# A nanobody against an anti-sigma factor antagonist from Longispora

Let's begin with a glutamate. It sat on a helix of our target, an anti-sigma factor antagonist from Longispora, where the starting nanobody surrounded it with both charged and hydrophobic side chains. Every structure and outcome here was computed rather than measured, so each statement about binding is a prediction from a modeled interface.

Target sequence: MTFAVDVADLGGRQILVTVSGEIDYATAPDLRAAISEAIDTLNPTRIRVDLARVTLLDSTGIGILVVAYRISRQMGIDFSVYNQNALVDRVLTAVGVRDLLCPPAAPAQQLVPRSRSTLTDRAEDSAV

Starting nanobody: EVQLVESGGGLVQAGGSLGLSCSASGLVYIITKMGWYRQAPGKQREFVARILNEHVRLYADTVKGRFTISRDNAKNTVYLQMNSLKPEDTAVYYCSSIDINDRQYWGQGTLVTVSS

Here is the predicted structure of the unmutated complex.
Amino acid sequence: MTFAVDVADLGGRQILVTVSGEIDYATAPDLRAAISEAIDTLNPTRIRVDLARVTLLDSTGIGILVVAYRISRQMGIDFSVYNQNALVDRVLTAVGVRDLLCPPAAPAQQLVPRSRSTLTDRAEDSAV
Amino acid sequence: EVQLVESGGGLVQAGGSLGLSCSASGLVYIITKMGWYRQAPGKQREFVARILNEHVRLYADTVKGRFTISRDNAKNTVYLQMNSLKPEDTAVYYCSSIDINDRQYWGQGTLVTVSS
Repeated sequence: MTFAVDVADLGGRQILVTVSGEIDYATAPDLRAAISEAIDTLNPTRIRVDLARVTLLDSTGIGILVVAYRISRQMGIDFSVYNQNALVDRVLTAVGVRDLLCPPAAPAQQLVPRSRSTLTDRAEDSAV
Repeated sequence: EVQLVESGGGLVQAGGSLGLSCSASGLVYIITKMGWYRQAPGKQREFVARILNEHVRLYADTVKGRFTISRDNAKNTVYLQMNSLKPEDTAVYYCSSIDINDRQYWGQGTLVTVSS
């Protein structure tokens, strides 16, 4: 899968960052640039990073997400990551950052812009 | 400095498509980002799309899925392909570029009118 990062302004100062492909040493700088640009251009109060199409996340990519979280927190921006597959979820858990990046806070009404309710990437993605 | 020239604006029926282009000249090697904004009569100028490189693109919610931004670095040209146009897309579209010192440059604008 070709790596890409698309940023969408959802209105209400909420931003969706959709990432596809592998997040590793070669691509992590583009992810960092996308998040930084989104903050500068759209002045958000909330950033969601959708990892549904991410097939690999290595230590460099994890580092970028953690730094983005910490910077966002310092700026008063609510930052979270979601929709990761089981492999990526296990990596985040093993490194000890899952609870930091993927809080269990309210499912937030399934901000399914791609969907309207079509979150739940797996069996439930179709139920919503 | 940098000069930007837009082209491609015009009148199109709702549901139609239109492609815009913007050529940069002058000190083009200092440009890091290129994008599009638009301004409808009586409204503030609003962000439409921006491209940083072949992997990183940003879109306003109102155009995502319908508009596509692309860039040809060899020609220092940015493009905006607009599909499924709606009357609400009627505006003057401005090309924008940002250089390595965060200075922003603007084109003169090109009018896009979408009739219902």

Numbering runs sequentially along each chain, without an antibody scheme. That glutamate was the target's E37. It formed salt bridges with the nanobody's K33, in CDR1, and R50, in CDR2, while L52 and L58 lay against it. Beside the helix, CDR2 residues 55, 57 and 59 and framework residue D61 made backbone hydrogen bonds along a target strand, from V5 to D9.

Each trial mutated the nanobody and was compared with the best design so far, which we'll call the reference.

## 1. R57->H + Y59->I

With R57->H + Y59->I, predicted affinity was much lower. Both CDR2 residues had paired with the target strand through their backbones, R57 with V5 and V7, and Y59 with V7 and D9. The variant could not be placed reliably on the target. Side chains can influence how well a backbone pairs, but we cannot tell which mutation did the damage.

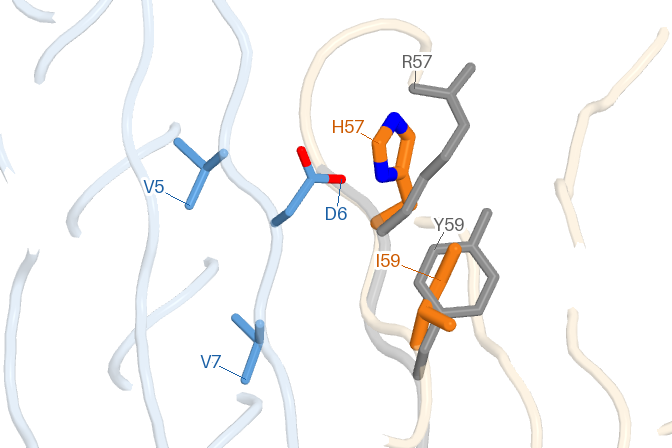
Y59->I and R57->H near target V5, D6 and V7, with old side chains gray, new ones orange and target residues blue. In every panel, a dashed line is a polar contact in that particular model; the text goes by what most predictions agree on, which may be fewer bonds.

## 2. V56->K

V56->K lowered predicted affinity sharply. This CDR2 valine had rested against D30 and A34 on the target helix, and with lysine no dependable binding pose emerged. You might expect a lysine to welcome a nearby aspartate, but the space probably suited a compact, nonpolar side chain better than a long, charged one.

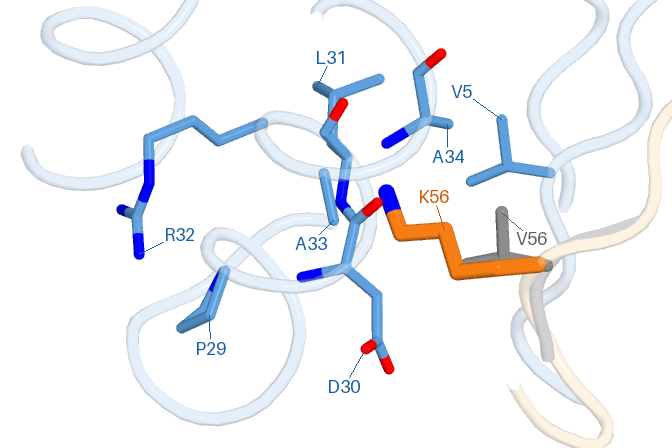
V56->K, laid onto the earlier design's pose, with target V5 and P29 through A34.

## 3. H55->N + R103->N

For H55->N + R103->N, predicted affinity was higher, and this became the reference. In CDR2, N55 kept the histidine's contact with target F3 and its backbone bond to V5, and added a hydrogen bond to D30. An asparagine amide is a natural donor for a carboxylate. Position 103, in CDR3, had no lasting target contact before or after. The new bond is the tempting explanation, though neither mutation was tested alone.

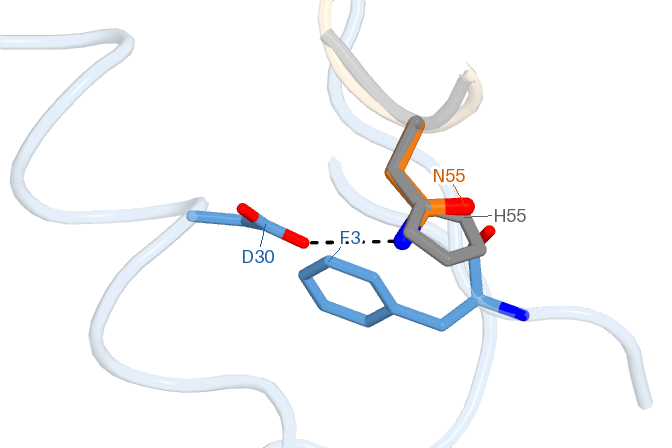
H55->N beside target F3 and D30.

## 4. N53->Y

N53->Y gave a much lower predicted affinity. N53, in CDR2, had also been hydrogen bonded to target D30, and the tyrosine variant had no trustworthy pose. Tyrosine can donate a hydrogen bond too, but from the far end of a bulky ring, which likely fitted poorly where a short amide had served.

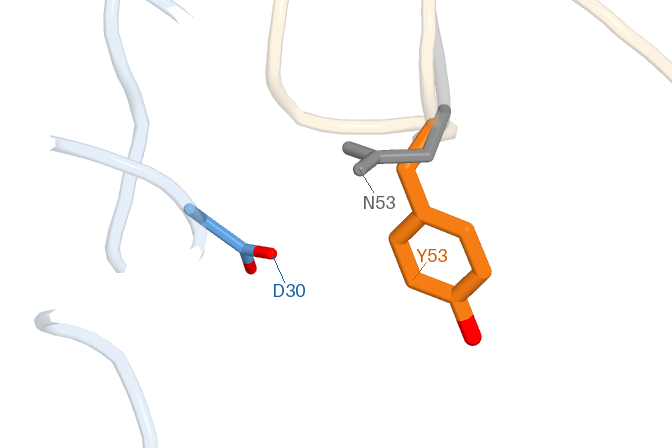
N53->Y beside target D30.

## 5. Y59->W

Predicted affinity rose with Y59->W, and the tryptophan was carried forward. Like the tyrosine, it made backbone hydrogen bonds to target V7 and D9. The larger ring may have supported that pairing better, but the unchanged contacts did not explain the gain.

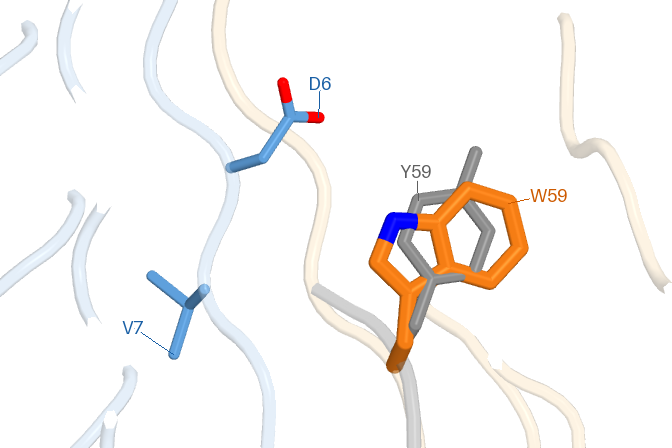
Y59->W alongside target D6 and V7.

## 6. K33->R + L58->Y

K33->R + L58->Y left predicted affinity far below the reference. K33 had formed a salt bridge with target E37, while L58 nestled among V7, E37 and A38, between strand and helix. The variant yielded no convincing complex. Arginine preserved the charge, but both replacements were bulkier, so crowding at either position is plausible.

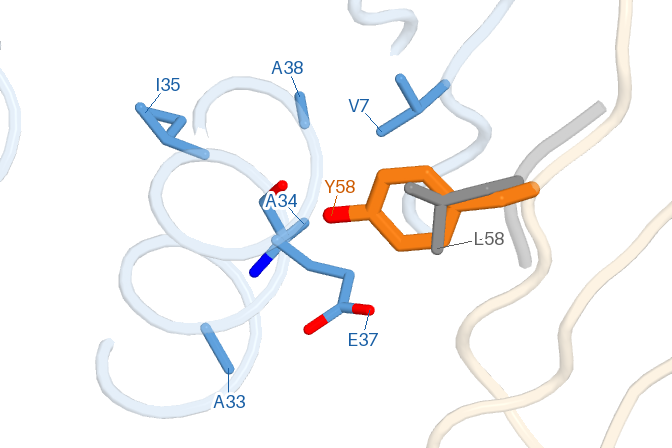
L58->Y, laid onto the earlier design's pose, with target V7, A33, A34, I35, E37 and A38.

## 7. R50->N

With R50->N, predicted affinity dropped steeply. The arginine had lain against target E37, formed a salt bridge with it and hydrogen bonded to T41. Asparagine only grazed those residues, and the nanobody's framework residue K64 also lost contact with target A8. A short, neutral amide apparently supplied neither the reach nor the charge.

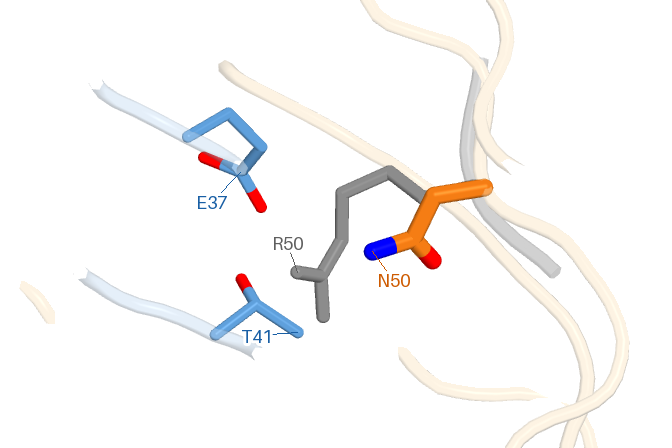
R50->N facing target E37 and T41.

## 8. N55->V + W59->M

Predicted affinity was much lower for N55->V + W59->M. V55 still touched target F3 and paired with V5, but had no side-chain donor for D30. M59 kept the backbone bonds to V7 and D9. Elsewhere, the nanobody's R57 gained a salt bridge with target D6, and its D61 met G11, so new contacts did not guarantee a better prediction. The missing D30 bond, the missing ring or both could account for the loss.

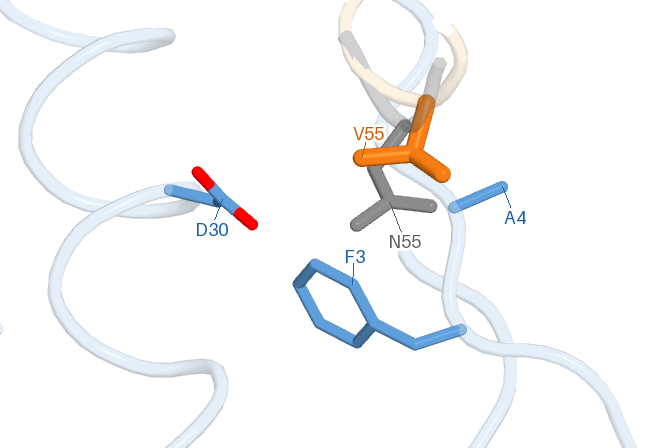
N55->V near target F3, A4 and D30.

## 9. N53->I + N55->S

N53->I + N55->S produced a large fall in predicted affinity. I53 leaned against target D30 where the asparagine had hydrogen bonded. S55 kept the F3 contact and backbone bond to V5, but lost its own bond to D30. That carboxylate had thus lost its asparagine partners and gained a nonpolar neighbor, a likely cost that we cannot divide between the mutations.

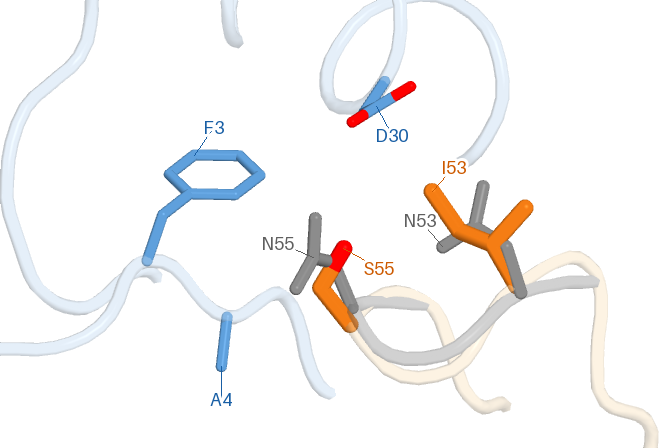
N55->S and N53->I near target F3, A4 and D30.

## 10. R50->Y

For R50->Y, predicted affinity was far lower. Tyrosine merely brushed target E37, and both the salt bridge and the hydrogen bond to T41 disappeared. This side chain was large and had a polar tip, which suggests that size alone could not replace arginine's flexible, charged end.

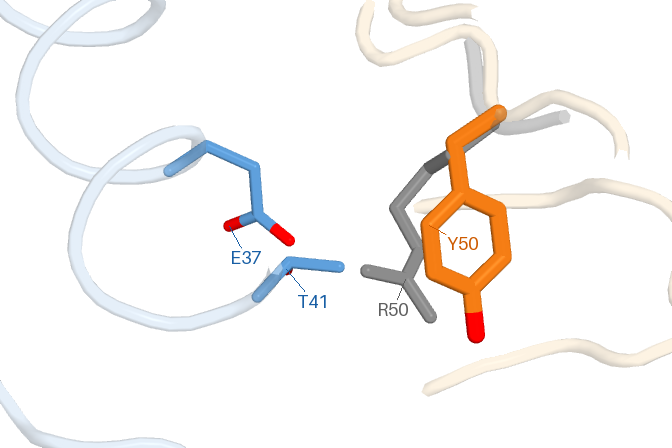
R50->Y facing target E37 and T41.

## 11. Q104->E

Q104->E raised predicted affinity and joined N55, W59 and N103 in the reference. Neither glutamine nor glutamate at this CDR3 position stayed in contact with the target. The mutation added a negative charge with little change in shape, and the contacts offered no explanation for the gain.

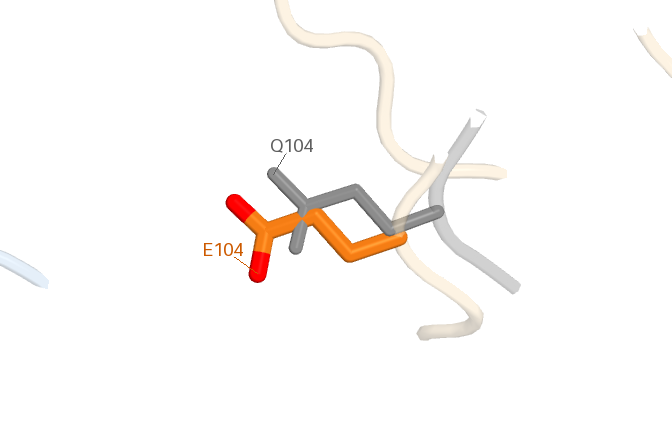
Q104->E, with no target residue close enough to be drawn.

## 12. R50->Q + L52->M

R50->Q + L52->M brought a much lower predicted affinity. Q50 touched target E37 and hydrogen bonded to it, but the salt bridge and the T41 bond were gone. M52 covered A33 and E37, as leucine had, and the nanobody shifted on the target. A neutral hydrogen bond was probably a poor substitute for the charge pair, although methionine may have contributed.

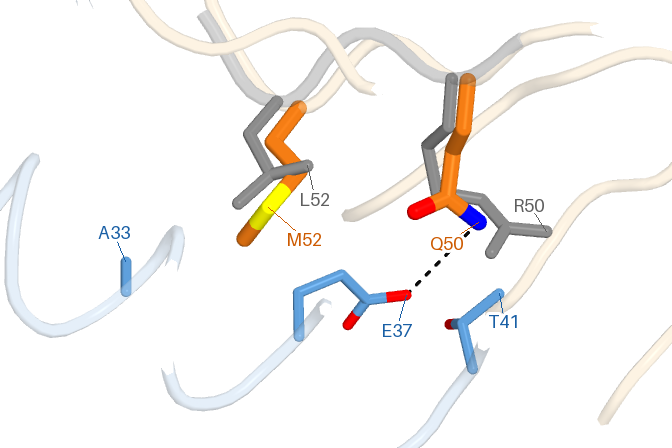
L52->M and R50->Q near target A33, E37 and T41.

## 13. L52->H

Predicted affinity fell a long way with L52->H. Leucine had lain across target A33 and E37, and the histidine variant's placement was uncertain. Remember that a glutamate has a nonpolar stem beneath its charge. That stem and the alanine's methyl group plausibly suited leucine better than a flat, polar ring.

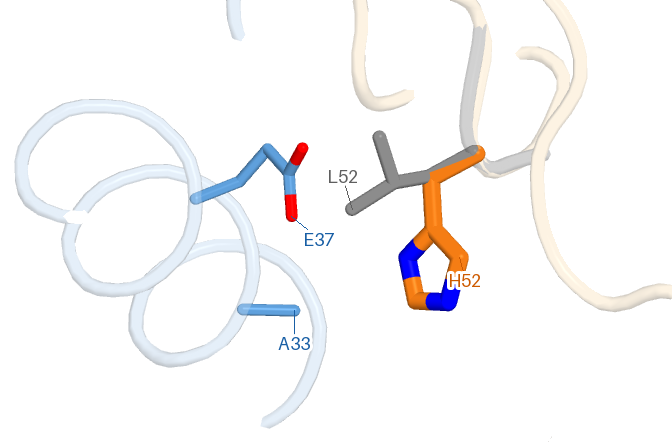
L52->H, laid onto the earlier design's pose, beside target A33 and E37.

## 14. R57->Y

With R57->Y, predicted affinity was lower. Tyrosine preserved the backbone bonds to target V5 and V7, so the contacts did not show why. One possibility is that arginine's charge complemented nearby target D6. That salt bridge had appeared in the trial 8 variant, though it was not a steady feature of the reference.

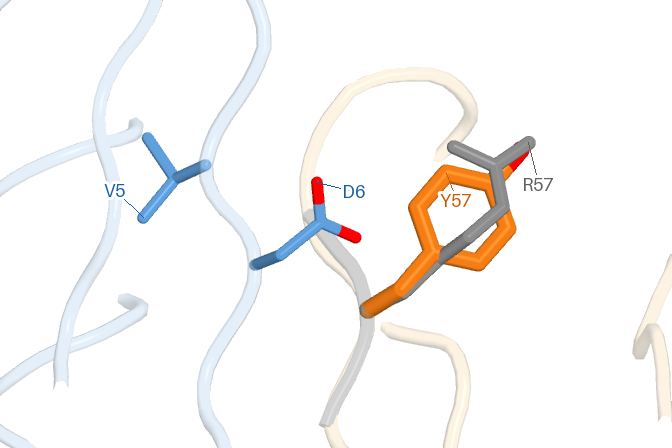
R57->Y alongside target V5 and D6.

## 15. R50->S

R50->S cut predicted affinity heavily. Where arginine had engaged target E37 and T41, serine maintained no contact at all. It was presumably too short to span the gap, and it offered the glutamate no opposing charge.

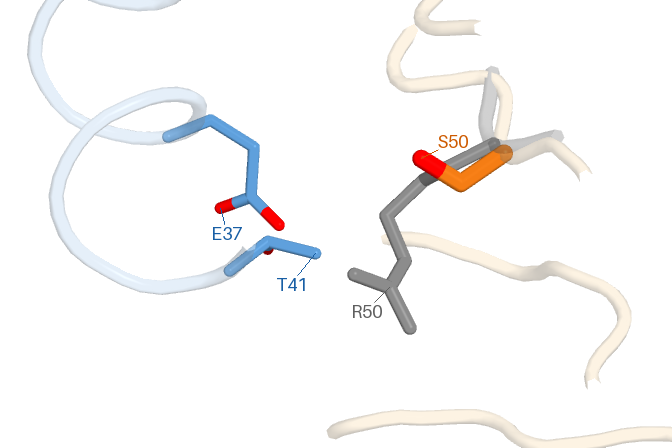
R50->S facing target E37 and T41.

## 16. R50->Y + I98->Y

For R50->Y + I98->Y, predicted affinity was lower. Y50 rested against target T41, without arginine's hydrogen bond there or its salt bridge to E37. In CDR3, I98 had skimmed E37, whereas Y98 made no consistent contact. The loss was milder than for R50->Y alone, but the reference had changed since then, so we cannot firmly credit Y98.

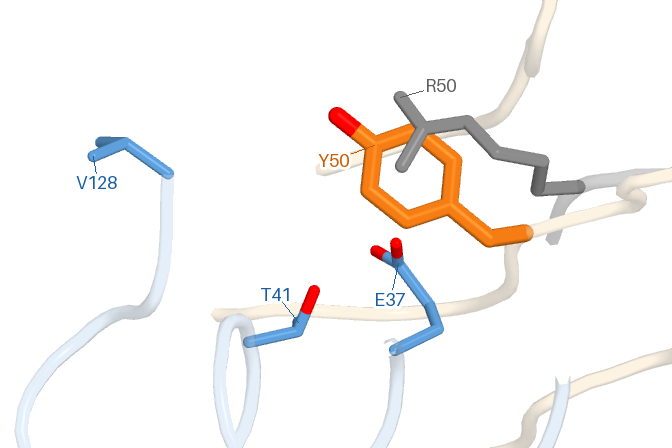
R50->Y with target E37, T41 and V128.

## 17. R57->I

Predicted affinity was lower with R57->I. The backbone bonds to target V5 and V7 survived, just as they had with tyrosine. Isoleucine generally suits strands, so its shortfall fits the idea that arginine's charge helped near target D6, though that remains an inference.

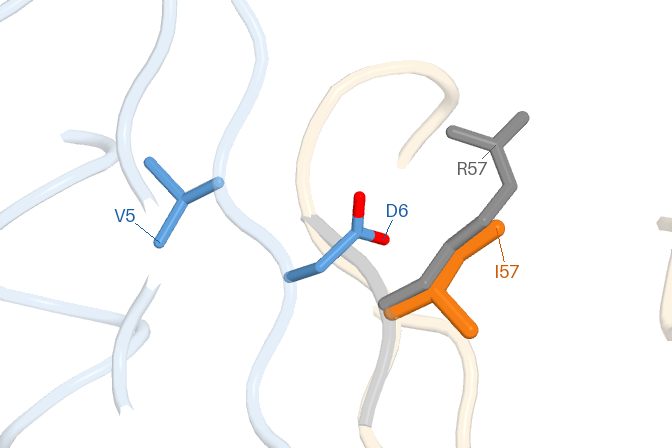
R57->I alongside target V5 and D6.

## The design and its target

The best design was the reference from trial 11, carrying H55->N + Y59->W + R103->N + Q104->E. Its predicted affinity was much higher than the starting nanobody's, and its interface was modeled with confidence. In that model, W59 also hydrogen bonded to target D6, a contact not seen when the tryptophan was introduced.

Final nanobody: EVQLVESGGGLVQAGGSLGLSCSASGLVYIITKMGWYRQAPGKQREFVARILNENVRLWADTVKGRFTISRDNAKNTVYLQMNSLKPEDTAVYYCSSIDINDNEYWGQGTLVTVSS

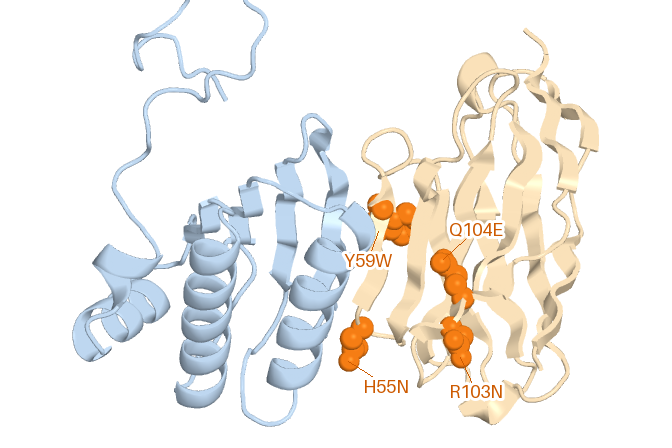
The whole final complex, with the target pale blue, the nanobody pale orange and side chains that differ from the start as orange spheres.

So what did this target want? On its helix, the predictions favored a long, positive side chain at nanobody position 50, where arginine reached both E37 and T41. K33 supplied another charge, while L52, V56 and L58 provided modestly sized nonpolar surfaces. At target D30, the favored designs offered short hydrogen-bond donors, N53 and N55.

Along the target strand, they paired backbones through nanobody positions 55, 57, 59 and 61, with arginine preferred at 57 and tryptophan at 59. The framework completed the interface, with F47 against target T41 and L42, and K64 against A8, though neither was varied. In CDR3, E104 was favored without a contact to explain it, and N103 was never tested alone.

The predictions argued against neutral residues at 50 or 57, a bulky ring at 53, lysine at 56 and histidine at 52. Enlarging 33 and 58 together also fared poorly. Above all, they favored keeping the backbone pairing while giving the target's E37 positive partners and its D30 hydrogen-bond donors.